# Side-chain recognition on a Fido domain

The minibinder in this study covered a largely helical face of a Fido domain-containing protein. That surface mixed aromatic and aliphatic side chains with charged ones, and was bordered by loops and the target's N-terminal segment.

Target sequence: MQLDTLVPVDQRPDADQLSAILDLCAWAHAEWIRIHPFANGNGRTARLWANSLALRYGLPPFIRLRPRPDNGYGDAGAKAMQGDWRPTAVVFQRLLDAFIEEH

Starting binder, 86 residues: MPINVEALKKRIEKEEEISAQDLVALREIPAFEALLAKKPKERKKAVKKYEKVVKEAAEEDGEEPPTPEQLKKMVEFFARVAKRIN

The predicted pose of the binder on its target:
């Protein structure tokens, strides 16, 4: 389903919409990590794309670019290299929760 | 629905606390939106511009640029993101 149709730009997403946004962010991040087009900076670039998608749907840029995130991000990235993006979605939920608590 | 880029930009210009992450995101949003264009020809054009930037950055860092196969996968990546969005 095309996400732009399901998620209002000017409104705070509900729980199902939020889950769909985080899934898109995690999938895009994981696919970039798997492709690995650069010798360095693939993680920062993947996080940049995920933040750009989050901003598209009204979320803050909740994924810090530096230093690399905690909360299981590295382990999820290892799974993403094998094509399994769902652990990254779990991490992104934790990162968003932490971002909201701090702001 | 596209990102409200102008609202974000105004927030950052008015905010006393502008993070490096905010600045990086602002600089990359216009390039990222072009990479997600609905029309395949527009996406391919944007990817070529991005590819040039990526190659220059790799050379500046003394690193290998993406291979032709990796560049093809990058084009496929942006097309797949655009499909899920549009």
């Amino acid at each position: 389903m095309q996400l732009d149709t399901l998620v209002p730009v000017d409104q705070r997403p509900d729980a199902d919409q939020l889950s769909a946004i985080l899934d898109l962010c995690a999938w895009a991040h994981a696919e970039w990590i798997r492709i690995h087009p650069f010798a360095n900076g693939n993680g920062r670039t993947a996080r940049l794309w995920a933040n750009s998608l989050a901003l598209r749907y009204g979320l803050p840029p909740f994924i810090r670019l530096r230093p690399r995130p905690d909360n299981g991000y590295g382990d999820a990235g290892a799974k993403a290299m094998q094509g399994d993006w769902r652990p990254t979605a779990v991490v992104f939920q934790r990162l968003l929760d932490a971002f909201i608590e701090e702001h | 629905m596209p990102i409200n880029v102008e609202a974000l930009k105004k927030r950052i210009e008015k905010e006393e606390e502008i993070s490096a992450q905010d600045l990086v995101a602002l600089r990359e949003i216009p390039a990222f939106e072009a990479l997600l264009a609905k029309k395949p020809k527009e996406r391919k054009k944007a990817v070529k511009k991005y590819e040039k930037v990526v190659k220059e950055a790799a050379e500046e860092d003394g690193e290998e640029p993406p291979t032709p196969e990796q560049l093809k996968k990058m084009v496929e990546f942006f097309a797949r993101v655009a499909k899920r969005i549009n």

All structures were models, and computation alone decided whether a change strengthened binding, weakened it or left it alone. Each trial made one or more swaps in the incumbent, the best binder up to that point, and was compared with it.

## Trial 1: R11F

R11F was predicted to be harmless, though no improvement. In the binder's first helix, R11 had made no lasting contact, whereas phenylalanine lay against target N51, P61, R64 and L65. Binder F32 meanwhile lost touch with target S52. The extra packing brought no net gain, and the starting design remained the incumbent.

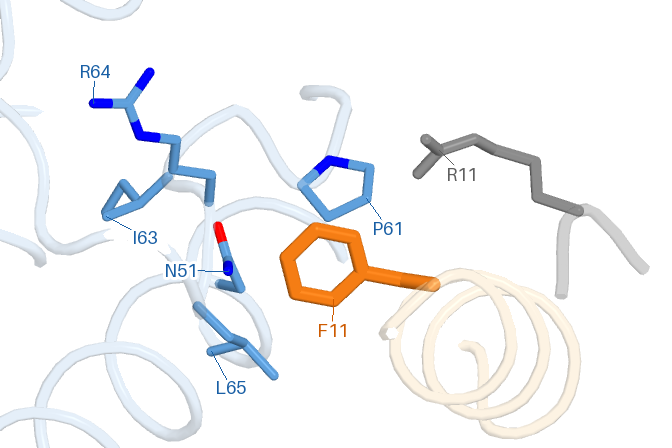
R11F near target N51, P61, R64 and L65, with the old binder overlaid on the new pose; close-ups show old side chains gray, new ones orange and target residues blue. Throughout, dashed lines are the polar contacts of just the one model drawn; some don't hold up in repeat predictions, and the text doesn't count them.

## Trial 2: V54M+K73E+V81P

V54M+K73E+V81P was expected to be a far weaker binder and was dropped. V54, in the third helix, had rested on target F38, while K73 and V81, in the fourth, had met target I35 and W27. The variant could not be placed reliably, so its contacts were unknown. A helix-disrupting proline was a plausible cause, but the swaps were not tested separately.

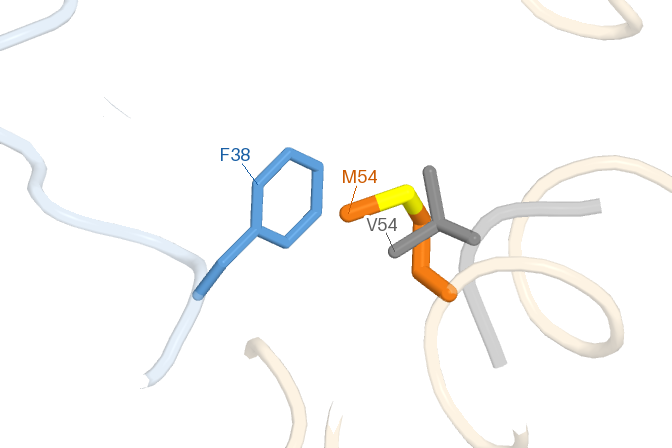
V54M beside target F38, with the variant laid onto the earlier pose.

## Trial 3: M1R

M1R was computed to be favorable and became the incumbent. At the binder's N-terminus, methionine had touched only target V9. Arginine kept that contact, packed against target R56 and Y57, and hydrogen-bonded to the backbone of target D4 and V7; its own backbone bonded to target R56. A long, positive side chain apparently suited this edge, with its available carbonyls and nearby aspartate.

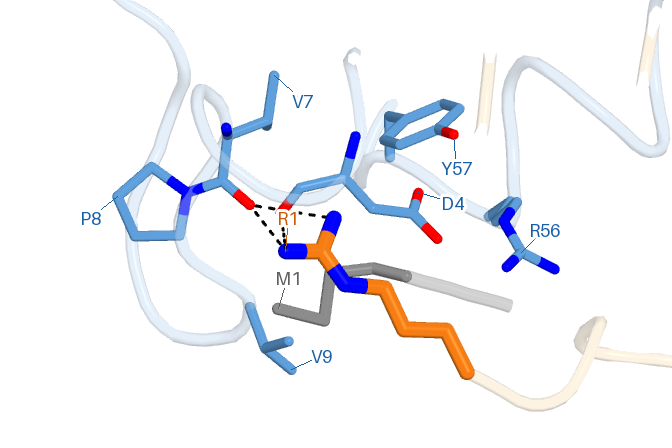
M1R among target D4, V7, V9, R56 and Y57, with the old binder laid onto the new pose.

## Trial 4: R1K+E15Q+R84K

R1K+E15Q+R84K scored level with the incumbent and was not kept. K1 merely grazed target V9, and Q15 gave up the loop glutamate's contacts with target R64, L65 and R66. In the fourth helix, K84 preserved arginine's packing on target L24 and W27 and its backbone bond to target L3. The lost contacts did not explain the tie, which suggested that R1's particular hydrogen bonds were dispensable.

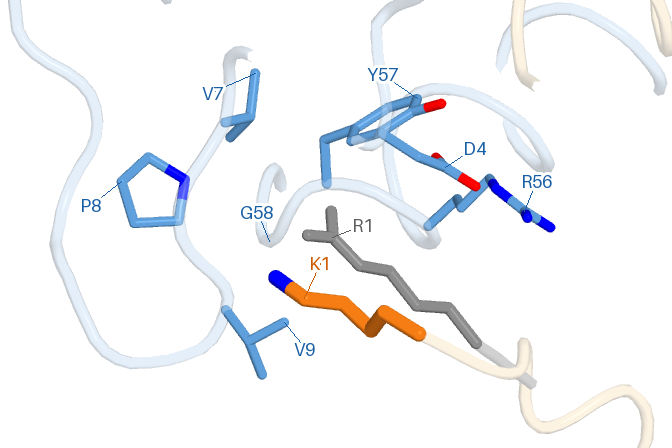
R1K near target D4, V7, V9, R56 and Y57.

## Trial 5: R11Y+P66Y+I85L

R11Y+P66Y+I85L was expected neither to help nor to hurt, so the incumbent stood. Position 11 traded target R64 for P61 and L65, and loop position 66 moved from target P37 to F38. Near the binder's C-terminus, L85 met target L24 but lacked isoleucine's backbone bond to target D4 and its packing on R56 and Y57. Gains and losses may have cancelled.

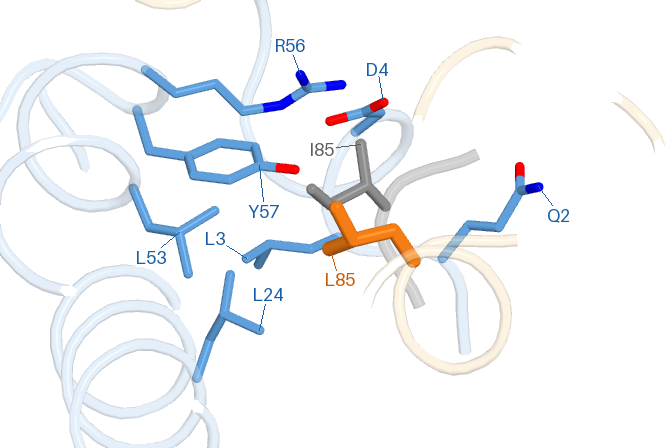
I85L among target D4, L24, R56 and Y57.

## Trial 6: R11F+S19T+A25V

R11F+S19T+A25V was expected to be a stronger binder, and all three swaps were carried forward. Position 11 left target R64 for P61 and L65, while loop position 19 stayed marginal, brushing target R44 instead of R66. In the second helix, A25 had scarcely reached target L48, but valine packed against T45, L48 and W49.

The pose also shifted, bringing binder L8 onto target S52 and binder I12 onto target L48. Since R11F alone had been neutral, fuller hydrophobic packing by V25 was an attractive explanation, although no variant isolated it.

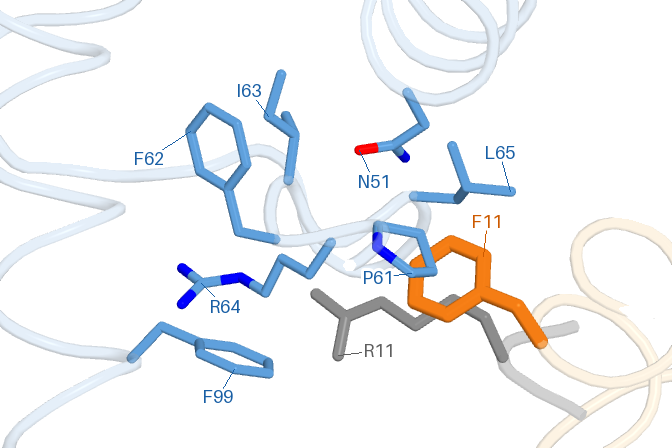
R11F beside target N51, P61, R64 and L65.

## Trial 7: F11Y

F11Y was predicted to be harmful and was discarded. Tyrosine still met target P61 and added a hydrogen bond to its backbone, but lost target L65. Binder M74 also left target F38. In this pose, satisfying the hydroxyl may have drawn the ring away from useful nonpolar contact.

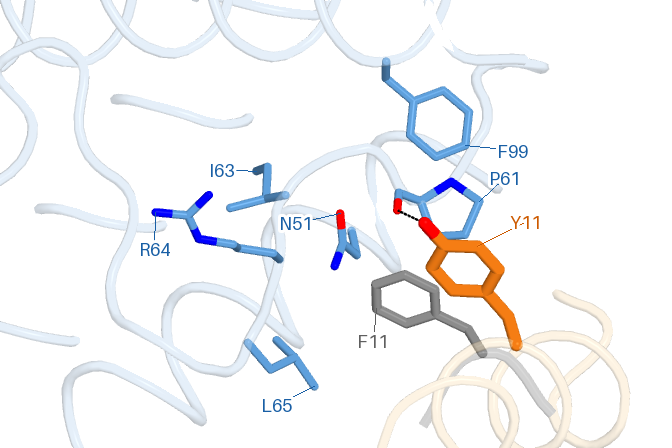
F11Y beside target P61 and L65.

## Trial 8: R84P

R84P scored far below the incumbent, which stayed in place. Arginine had lain along target W27, whereas proline held no persistent contact. Binder K73 lost its hold on target H36 and P37, and binder F32 left target W49. Lysine had been tolerated at position 84, so the likely problems were proline's short reach and its distortion of the fourth helix.

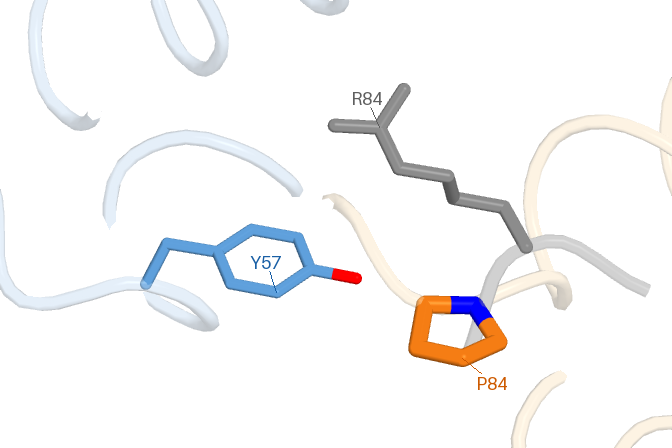
R84P and target Y57, with the old binder laid onto the new pose.

## Trial 9: D22N+F32S+E33D

D22N+F32S+E33D was computed to be unfavorable and went no further. All three swaps lay in the second helix. Neutral N22 lost aspartate's salt bridge to target R44, small S32 abandoned target W49, and the shorter D33 hardly reached target R56, with which glutamate had paired. Any of these losses could have contributed.

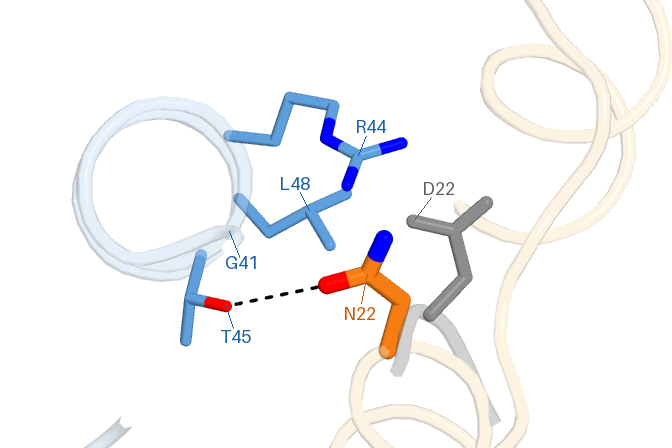
D22N facing target R44, T45 and L48.

## Trial 10: E16Q+K73N+F77I

E16Q+K73N+F77I was expected to hurt greatly and was rejected. In the loop, E16's salt bridges to target R44 and R66 gave way to a hydrogen bond with R44. N73 retained target I35 but lost P37 and the bond to H36's backbone. F77 had nestled among target A28, E31, W32, I35 and W49, whereas isoleucine reached W27, E31 and I35. Withdrawal from W32 and W49 was probably costly, though its share of the damage was unknown.

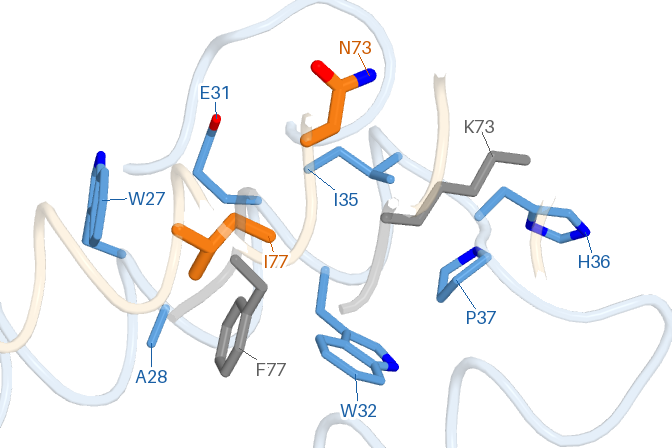
F77I and K73N near target W27, A28, E31, W32, I35, H36 and P37.

## Trial 11: I12E

I12E was expected to be a weaker binder and was set aside. Isoleucine, in the first helix, had packed against target L48. Glutamate instead touched target L65, which binder F11 no longer reached. A carboxylate was probably a poor partner for these leucines.

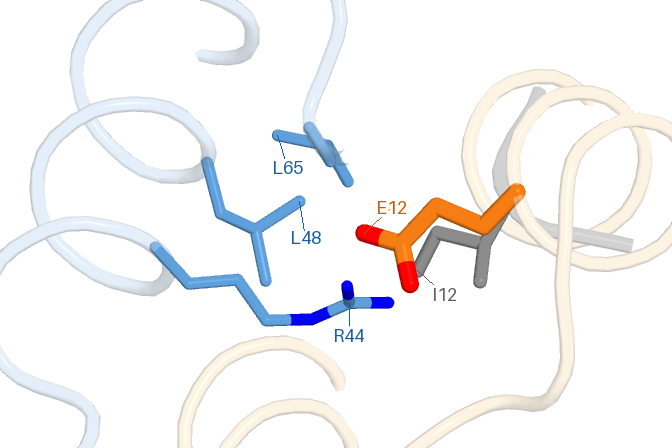
I12E near target R44, L48 and L65.

## Trial 12: R1M+R80E+I85V

R1M+R80E+I85V scored below the incumbent and was not adopted. M1 lost arginine's hydrogen bond to the backbone of target V9. In the fourth helix, E80 still touched target W27 but forfeited the salt bridge to E31. V85 exchanged packing on target D4 and L24 for Y57, and its backbone bond moved from L3 to D4. Reversing the gain from M1R and placing an acid near target E31 were both plausible penalties.

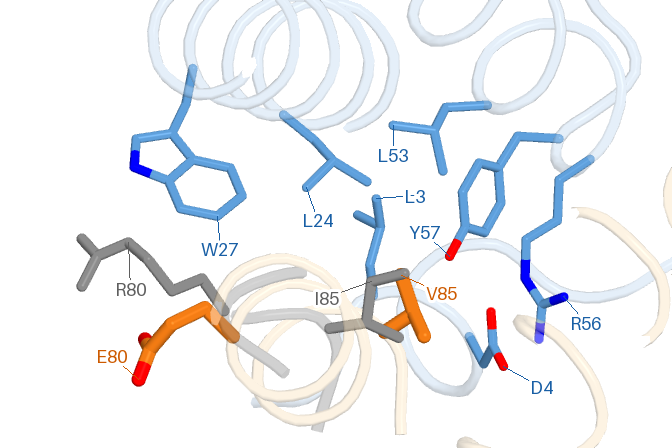
I85V and R80E near target L3, D4, L24, W27 and Y57.

## Trial 13: F32D

F32D was predicted to be harmful, leaving the incumbent unchanged. Phenylalanine had packed against target W49, but aspartate found no stable partner. Binder I29 also left W49, and binder V25 left target T45. Together with the earlier serine variant, this suggested that small polar residues could not maintain the second helix's hydrophobic face.

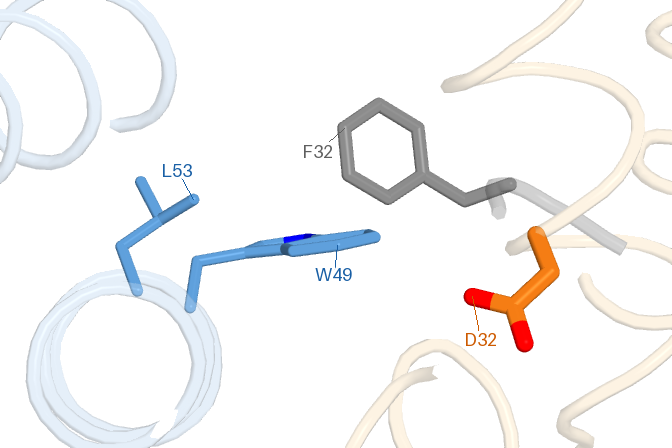
F32D opposite target W49 and L53.

## Trial 14: F77W

F77W was expected to help and became the new incumbent. Tryptophan retained phenylalanine's contacts with target A28, E31, W32, I35 and W49 and added a hydrogen bond to A28's backbone. Elsewhere, binder R1 gained a salt bridge to target D4, while binder E16 lost one to target R44. The indole probably suited the pocket by offering both a broad ring and an NH donor.

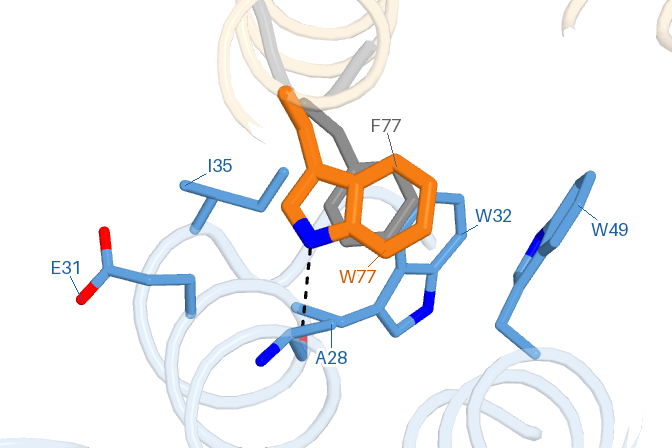
F77W among target A28, E31, W32, I35 and W49.

## Trial 15: I12V

I12V was computed to be unfavorable and was not retained. Valine kept target L48 and added L65, so its own contacts did not explain the decline. Binder F11 and E15, however, lost target L48 and L65 respectively, hinting that the smaller residue disturbed its neighbors' packing.

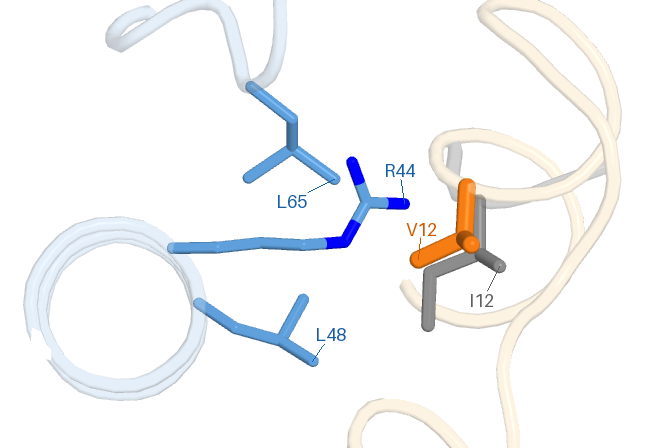
I12V near target R44, L48 and L65.

## Trial 16: E15K

E15K was predicted to be harmless but gave no advantage, and the incumbent held. Glutamate had leaned on target L65, whereas lysine only skimmed L65 and R66. As with the earlier glutamine variant, this loop position appeared not to need a negative charge.

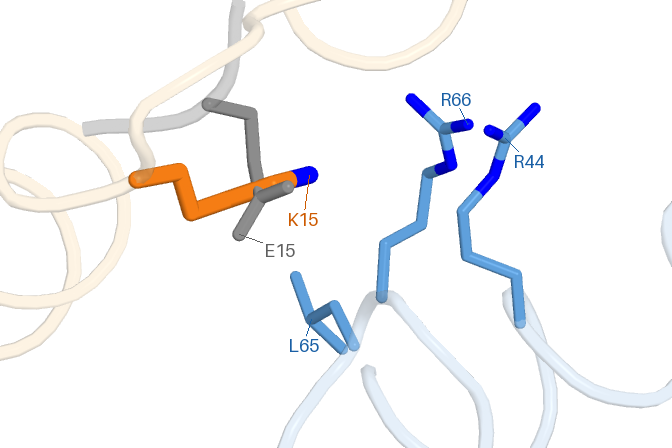
E15K near target R44, L65 and R66.

## The final design

The best design came from trial 14 and carried M1R+R11F+S19T+A25V+F77W. It scored far above the starting binder, and its interface was modelled with confidence.

Final binder: RPINVEALKKFIEKEEEITAQDLVVLREIPAFEALLAKKPKERKKAVKKYEKVVKEAAEEDGEEPPTPEQLKKMVEWFARVAKRIN

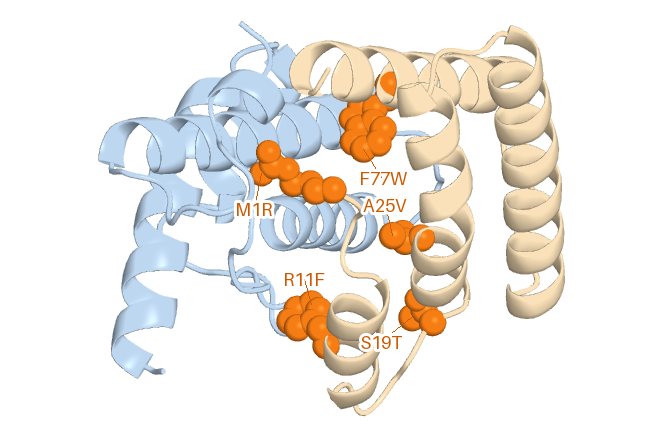
The final complex, with the target pale blue, the binder pale orange and side chains that differ from the start as orange spheres.

## What the predictions favored

The predictions favored a hydrophobic center, with tryptophan at binder position 77 in the pocket lined by target A28, W32, I35 and W49. Beside it, binder F32 covered target W49, and binder V25 met target T45, L48 and W49, though valine's benefit was seen only in combination. Against target L48, P61 and L65, the first helix fared better with phenylalanine than tyrosine at 11, and with isoleucine than valine or glutamate at 12.

At the rim, arginine was preferred to methionine at binder position 1, and lysine appeared tolerable there and at 84, beside target W27. Salt bridges from binder D22 to target R44 and from binder R80 to target E31 seemed worth preserving, although neither was tested alone. The predictions argued against proline in the fourth helix, acids on the leucine and tryptophan patches, and smaller side chains at the hydrophobic anchors.